Q: A histidine, with two more nearby, marks the site on our target, the damage-inducible protein DinB from Maribacter.

The target sequence is MKKLVSLLCMVMAIGFAHAQENLTQSTIQGLLKGNQDQVIQLAEAFSEEQYDWRPMEGVNSVAEALLHVAGSNYFIGSKMGFAPPEEVDVMGLTKITGKKNIIAALKKSNAWVLDKVGEVESSELGSEVDFGFMKMNKLGGLLIIMEHNGEHKGQLIAYARSNNVVPPWSE

The starting minibinder is EKKEELKELIKKISKNQETLYFMYFVLQDQPSSSGDPDEEVIKLKKEVKEEFDKSRDIAEMLKKLIE

Modelled complex:
Amino acid sequence: MKKLVSLLCMVMAIGFAHAQENLTQSTIQGLLKGNQDQVIQLAEAFSEEQYDWRPMEGVNSVAEALLHVAGSNYFIGSKMGFAPPEEVDVMGLTKITGKKNIIAALKKSNAWVLDKVGEVESSELGSEVDFGFMKMNKLGGLLIIMEHNGEHKGQLIAYARSNNVVPPWSE
Amino acid sequence: EKKEELKELIKKISKNQETLYFMYFVLQDQPSSSGDPDEEVIKLKKEVKEEFDKSRDIAEMLKKLIE
């Protein structure tokens, strides 16, 4: 009787702990997906000609901002130990031109990093990572990916409004 | 023998490309905290991008010589 009750309590405790293991990664992944979807909607809303628009000299154009997001997903993910797909030339992303090609590259990058966020195990969140611009941990990497996509979403919203483009989710 | 030397040069160029790419990546996220772009940052971003692109082109030319 007492040993069976102890076993049942242990099984239920393991189940509760396991159910909470992914809360951090899944929460960040959900927020990241929301940011990624809105960036793609913005990218689709700009005309082909507007892809070269920039608010001023020396600031990224629409095209450059989108490719920077795509490259940053691969860069941060690689620092966390995830090799980009072999067919992807990350450093060659800066050479991609054309609205259709840029959206395709961004979608591919987004899908990859979204999947990799979900692959980080809870036991690894505290593991040290050197991003070059700072030293943090894998939790920091997940947060940077999510925050960076949100930062450029905000930038692209401002770009859209500067060009009388209505963000598609507001229609 | 010459082929092996060219392979070592490509390896060194690749490491330099990673550094230039990192610099360009960081510079793209460096808007002026005062709201206006720093002229020195704008110039450096442009120069780093040009050196990176040049390095990529040279590396592709070297790879063709090996193949």
């Amino acid at each position: 009787m007492k040993k069976l009750v102890s076993l049942l309590c242990m099984v239920m405790a393991i189940g509760f702990a396991h159910a909470q293991e992914n809360l951090t990664q899944s929460t960040i992944q959900g927020l990241l997906k929301g940011n990624q979807d809105q960036v793609i909607q913005l990218a689709e809303a700009f005309s082909e000609e507007q892809y070269d628009w920039r608010p001023m000299e020396g600031v990224n154009s629409v095209a450059e901002a989108l490719l920077h997001v795509a490259g940053s997903n691969y860069f941060i993910g690689s620092k966390m130990g995830f090799a980009p797909p072999e067919e992807v030339d990350v450093m060659g992303l800066t050479k991609i031109t054309g609205k259709k090609n840029i959206i395709a590259a961004l979608k591919k990058s987004n899908a990859w990093v979204l999947d990799k966020v979900g692959e980080v195990e809870s036991s690894e969140l505290g593991s040290e990572v050197d991003f070059g611009f700072m030293k943090m941990n894998k939790l920091g990497g997940l947060l940077i990916i999510m925050e960076h996509n949100g930062e450029h979403k905000g930038q692209l919203i401002a770009y859209a409004r500067s060009n009388n483009v209505v963000p598609p989710w507001s229609e | 023998e010459k082929k092996e030397e060219l392979k070592e040069l490509i390896k060194k160029i690749s490491k330099n490309q990673e550094t230039l790419y990192f610099m360009y990546f960081v510079l793209q996220d460096q808007p002026s905290s005062s709201g206006d772009p720093d002229e020195e940052v704008i110039k450096l971003k442009k120069e780093v991008k040009e050196e990176f692109d040049k390095s990529r082109d040279i590396a592709e030319m070297l790879k063709k010589l090996i193949e």

How do they fit together?

A: The binder's first helix lies across the target's H68 and F75, while its second runs past the target loops bearing G58 and D89. Every structure and binding outcome here is a prediction from modelling, not a measurement. Each mutant is compared with the template, the best design so far. Edited residues are always the binder's, and the residues they touch are the target's.

Q: D29 hydrogen-bonds to H68, H148 and H152, close to the like-charged E151. What is the expected outcome of D29R?

A: Probably greatly diminished binding, and no reliable pose emerges. A short carboxylate suits clustered histidines, whereas arginine is probably too long and cannot accept their hydrogen bonds.

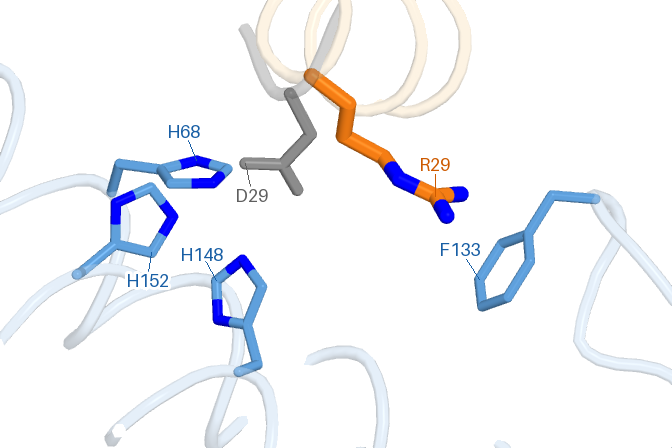
D29R laid onto the template's pose near target H68, H148 and H152, with the old side chain gray, the new one orange and target residues blue. Throughout, dashed lines are the polar contacts of just the one model drawn; the text goes by what most predictions agree on, which may be fewer bonds.

Q: I42 rests on G58, K49 on T94, R56 pairs with D89 and lies against M91, and D57 grazes K95. Is predicted binding better after I42T+K49R+R56Y+D57V?

A: No, it's worse. T42 only brushes G58, R49 bonds to the T94 backbone, and V57 has no lasting partner. Y56 hydrogen-bonds to D89 and covers M91, G92 and K95. Losing the salt bridge or the packing on G58 may outweigh these gains.

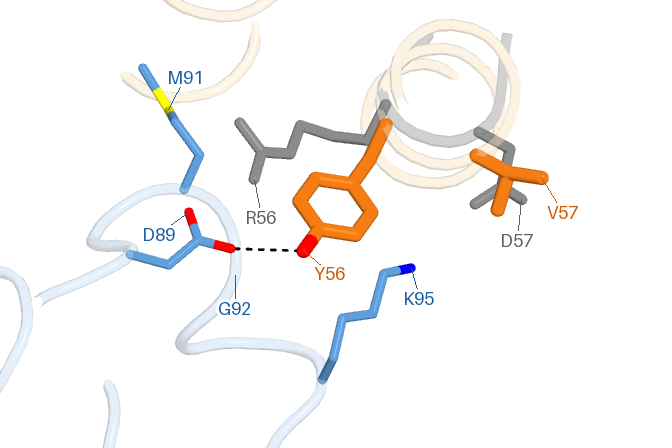
R56Y and D57V beside target D89, M91, G92 and K95.

Q: Q17 touches M91, and F25 lies against H68, S72 and F75. How does modelled binding shift, if at all, with Q17M+F25L?

A: It shifts upward, and this becomes the template. M17 offers M91 a more hydrophobic partner, while L25 keeps H68 and F75 and exchanges S72 for G71. The smaller leucine may sit more snugly against the target helix, though either edit could be responsible.

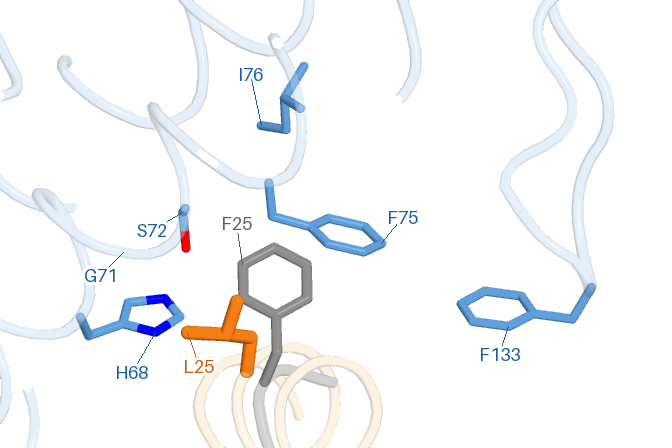
F25L among target H68, G71, S72 and F75.

Q: R56 now hydrogen-bonds to T94 and the M91 backbone, and leans on the like-charged K95. How would R56L change the predicted interaction?

A: It likely wouldn't change it, so the template stays. L56 keeps only the packing on K95. Relief from charge repulsion may offset the lost hydrogen bonds.

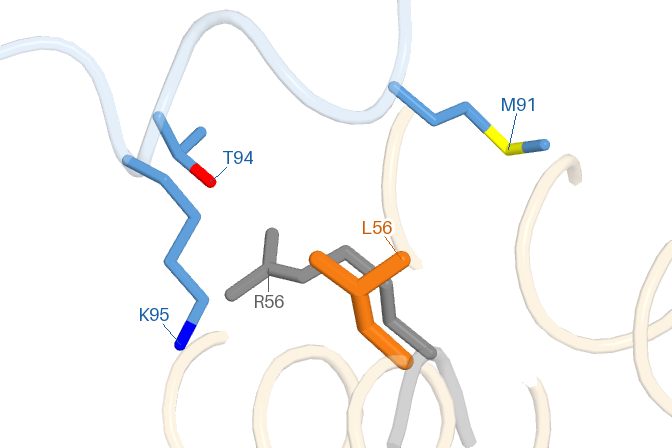
R56L near target M91, T94 and K95.

Q: Y21 covers V90 and M91, L25 meets H68, G71 and F75, D29 holds the histidines, and I42 rests on G58. In the model, does Y21E+L25K+D29E+I42F tighten or loosen the complex?

A: It loosens it severely, leaving no trustworthy pose. Charges at 21 and 25 probably spoil hydrophobic packing, and glutamate may overreach the histidines.

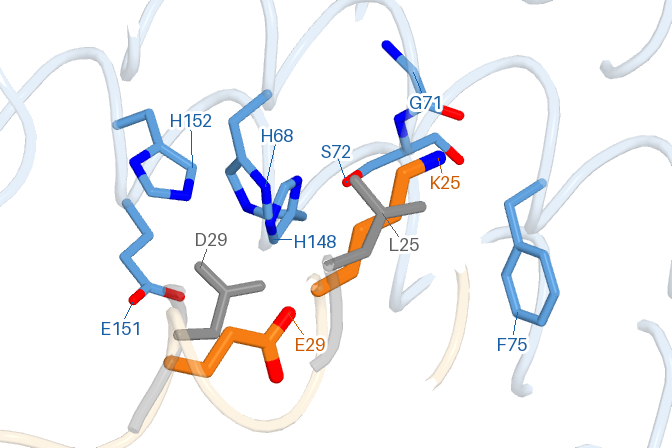
D29E and L25K laid onto the template's pose near target H68, F75, H148 and H152.

Q: V26 touches F133, Q28 hydrogen-bonds to N60 and H68, S32 has no regular partner, and I42 sits on G58. What does V26S+Q28E+S32H+I42L do to computed binding?

A: It weakens it. S26 lets go of F133, E28 keeps H68 but loses N60, H32 just grazes V59 and E151, and L42 stays on G58. Glutamate lacks glutamine's hydrogen-bond donor, which may explain the loss of N60.

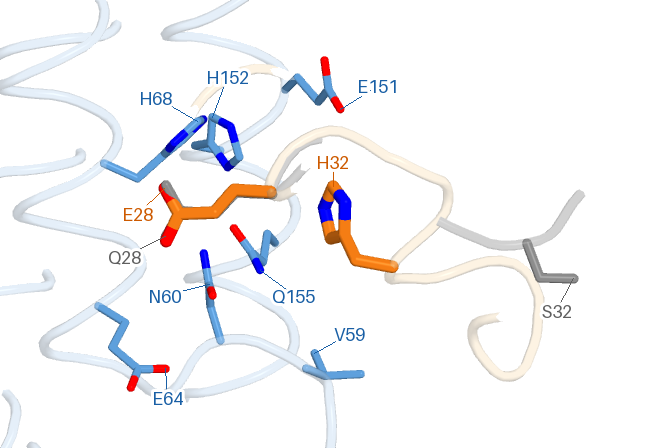
Q28E and S32H near target V59, N60, H68 and E151.

Q: F22 lies against F75 and F133, L25 and D29 both meet H68, and E60 forms a salt bridge with K95. What outcome is expected for F22M+L25Y+D29E+E60M?

A: Probably much poorer binding, with no dependable pose. Removing an aromatic ring at 22 while enlarging 25 and 29 may upset the fit of the first helix.

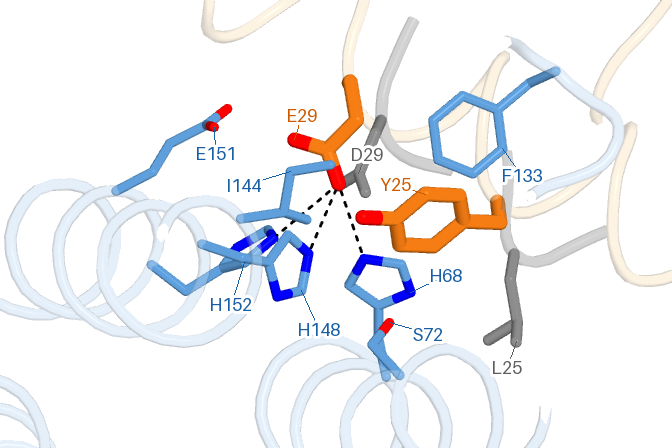
L25Y and D29E near target H68, S72, H148 and H152.

Q: And is predicted binding better after E60M alone, at the position that pairs with K95?

A: Not better; about unchanged, and the template stays. M60 makes no lasting contact, so that salt bridge seems dispensable, as exposed ones often are. The previous collapse probably came from the other edits.

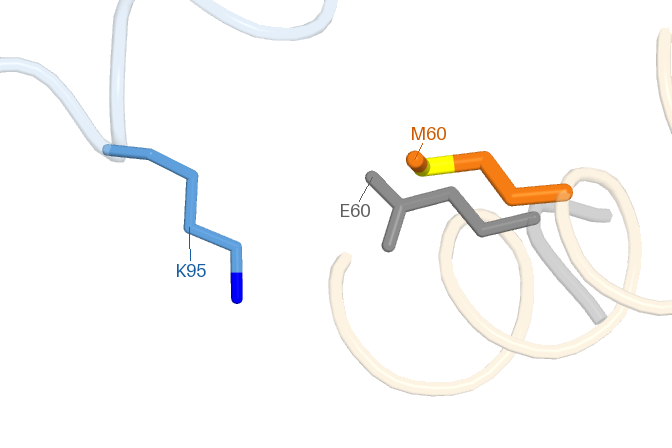
E60M beside target K95.

Q: L25 sits against H68, G71 and F75, D29 bonds to the histidines, I42 touches G58, and K45 bonds to the G58 backbone. Which way does modelled binding shift with L25K+D29E+I42V+K45L?

A: Sharply downward, and the pose becomes uncertain. L25K and D29E are again suspects, and leucine at 45 cannot donate lysine's hydrogen bond. D29E always comes with an edit at 25, so its own cost is unknown.

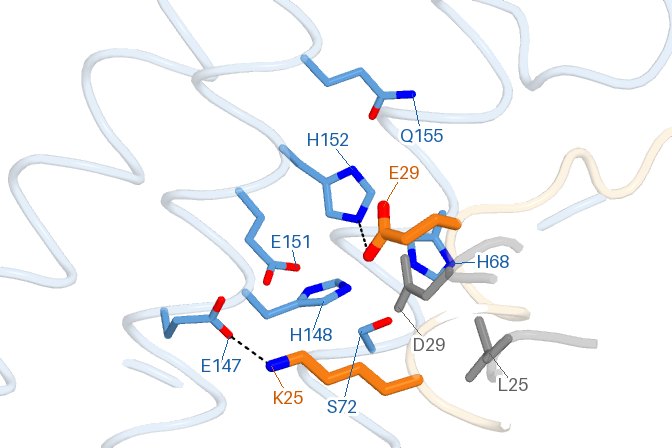
D29E and L25K near target H68, S72, H148 and H152.

Q: P37, in the binder's loop, rests on M56 and V59, and L25 lies over G71. How would L25F+P37N change the computed interaction?

A: It would weaken it. F25 again touches S72 in place of G71, and N37 loses hold of the target loop. This fits a preference for leucine at 25, but losing proline's rigidity and packing could equally explain it.

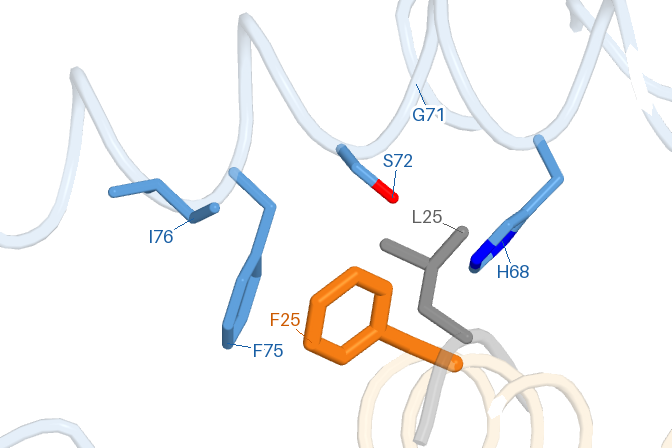
L25F among target H68, G71, S72 and F75.

Q: L25 and Q28 both meet H68, and R56 reaches M91, T94 and K95. Does L25P+Q28E+R56Y tighten or loosen the modelled complex?

A: It loosens it greatly, with no credible pose. Proline lacks the backbone NH that a helix needs, so it probably distorts the binder at the centre of the interface. The other two edits also appear in milder setbacks.

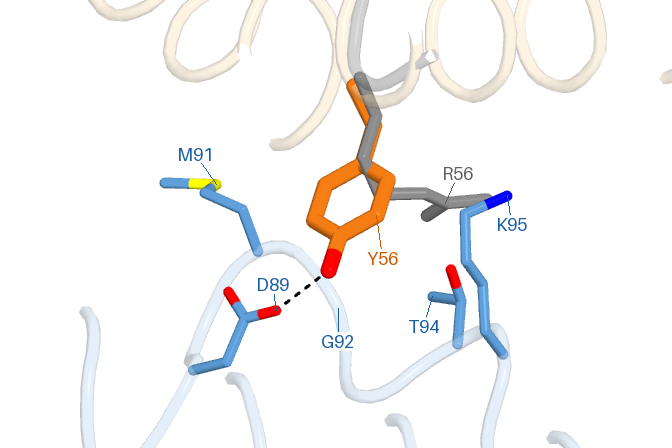
R56Y near target D89, M91, G92 and K95.

Q: M17 touches M91, F22 meets F75 and F133, Q28 bonds to N60 and H68, and E60 pairs with K95. What does M17F+F22L+Q28N+E60G do to predicted binding?

A: It weakens it drastically, and the model finds no convincing arrangement. Leucine may underfill the space between the target's phenylalanines, asparagine may fall short of its partners, and glycine tends to destabilize helices.

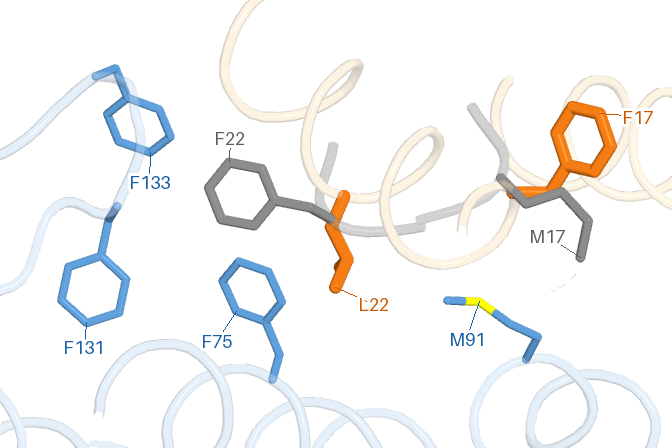
F22L and M17F laid onto the template's pose near target F75, M91 and F133.

Q: Y21 covers V90 and M91, L25 meets H68, G71 and F75, K45 bonds to G58, and D53 grazes T94. What is the expected outcome of Y21H+L25H+K45R+D53N?

A: Probably far weaker binding, again without a reliable pose. The polar histidines at 21 and 25 are plausibly poor partners for this largely hydrophobic surface.

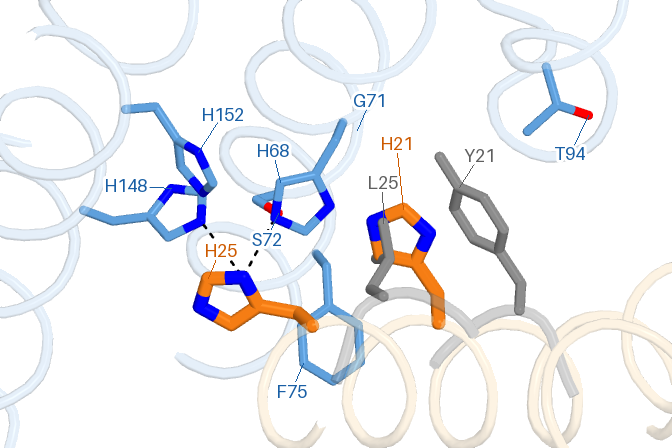
L25H and Y21H near target H68, G71, F75 and T94.

Q: P31, near the end of the first helix, has no consistent contact. Is modelled binding better after P31I?

A: Better, yes, and it becomes the template. I31 settles on V59, which the binder's P37 gives up. The binder's Q28 also packs against N60, and its S32 bonds to Q155. Isoleucine probably helps both by covering the valine and by relieving the helix of a proline.

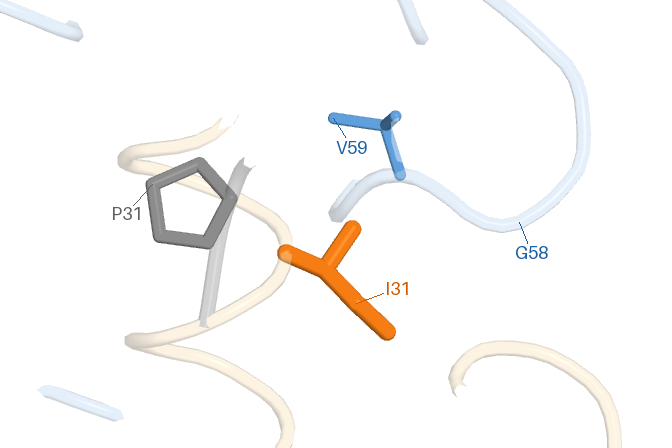
P31I beside target G58 and V59.

Q: S32 now bonds to Q155, R56 bonds to M91 and T94 beside K95, and A59 has no partner. How does predicted binding shift with S32H+R56F+A59R?

A: Upward, and all three edits are carried forward. H32 hydrogen-bonds to E151 and nestles against H152 and Q155. F56 covers M91, G92 and K95, while R59 forms a salt bridge with D89. Moving the positive charge from beside K95 to an acidic partner plausibly helps. H32 engages more fully than before, perhaps because I31 now precedes it, but no edit can be credited alone.

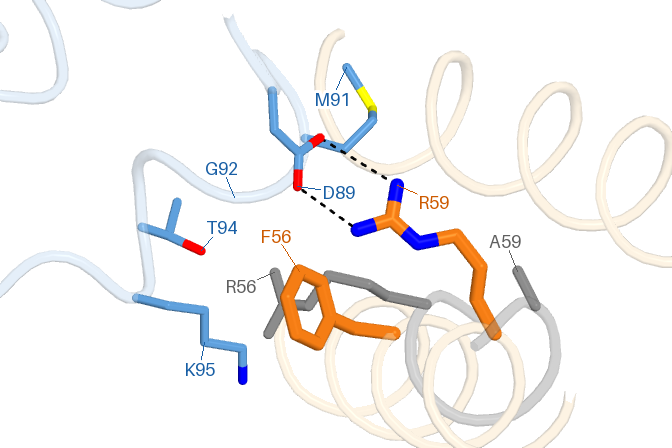
R56F and A59R near target D89, M91, G92 and K95.

Q: K12, S14 and D36 make no lasting contacts, and F52 lies on M91. How would K12E+S14T+D36I+F52L change the computed interaction?

A: It would strengthen it, giving a new template. E12, T14 and I36 stay clear of the target, and L52 only brushes M91 and T94. Elsewhere, the binder's L25 regains G71, its D53 bonds to T94, and its D57 takes over from D53 in pairing with K95. The edited residues' own contacts don't explain the gain.

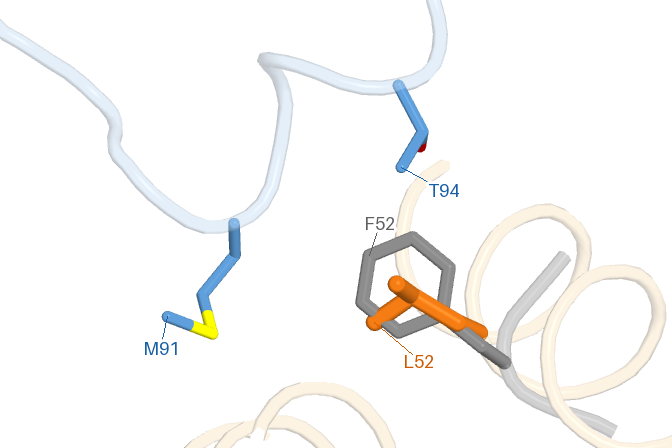
F52L near target M91 and T94.

Q: L25 meets H68, G71 and F75, K45 bonds to the G58 backbone, and L52 grazes M91 and T94. In the model, does L25I+K45D+L52M tighten or loosen the complex?

A: It loosens it markedly. I25 keeps only H68, D45 loses G58, and M52 touches as lightly as leucine. Isoleucine branches closer to the backbone and probably fits this spot poorly, while aspartate cannot replace lysine's reach or its hydrogen-bond donor.

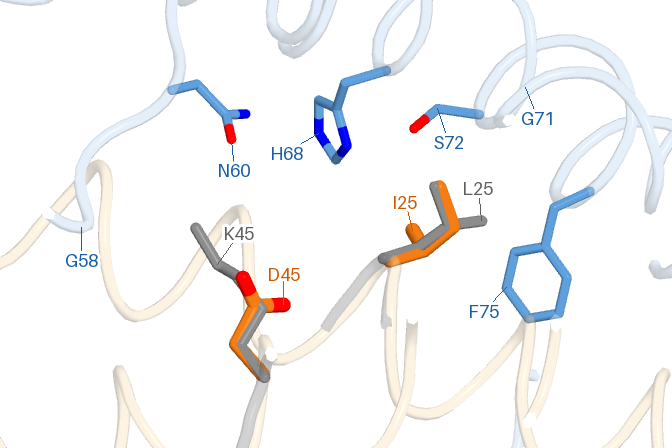
L25I and K45D near target G58, H68, G71 and F75.

Q: Which design comes out best overall?

A: The one carrying K12E+S14T+Q17M+F25L+P31I+S32H+D36I+F52L+R56F+A59R. It is predicted to bind far better than the start, with a confidently modelled interface.

Its sequence is EKKEELKELIKEITKNMETLYFMYLVLQDQIHSSGIPDEEVIKLKKEVKEELDKSFDIREMLKKLIE

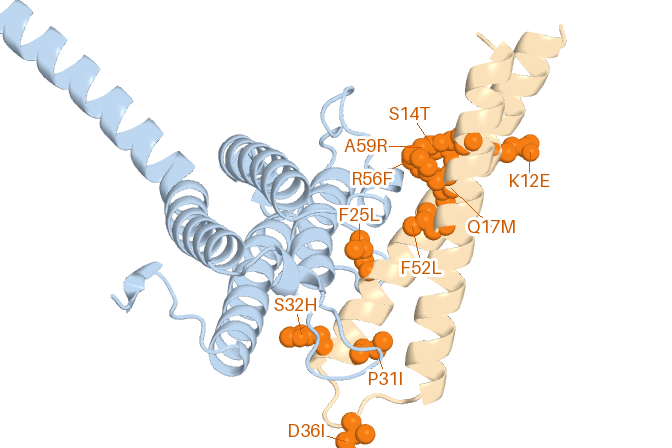
The whole final complex, with the target pale blue, the binder pale orange and side chains that differ from the start as orange spheres.

Q: What does this target want from a binder?

A: The predictions favor a first helix with aspartate at 29 for the target's H68, H148 and H152, glutamine at 28 for its N60 and H68, and leucine at 25 over its G71 and F75. Around these, they favor binder aromatics at 21 and 22 and methionine at 17, covering the target's M91, F75 and F133, and isoleucine at 31 for its V59.

The best design also sets H32 against the target's E151, P37 on its M56, I42 and K45 on its G58, F56 on its M91 and K95, and R59 by its D89. Side chains at binder positions 56 and 60 appear more negotiable.

The predictions argue against arginine at 29 and, less directly, against glutamate there, polar residues at 21, and charged, polar, proline or beta-branched residues at 25. Most of these preferences come from combined edits; the firmest single lessons are to keep D29 and to use isoleucine in place of P31.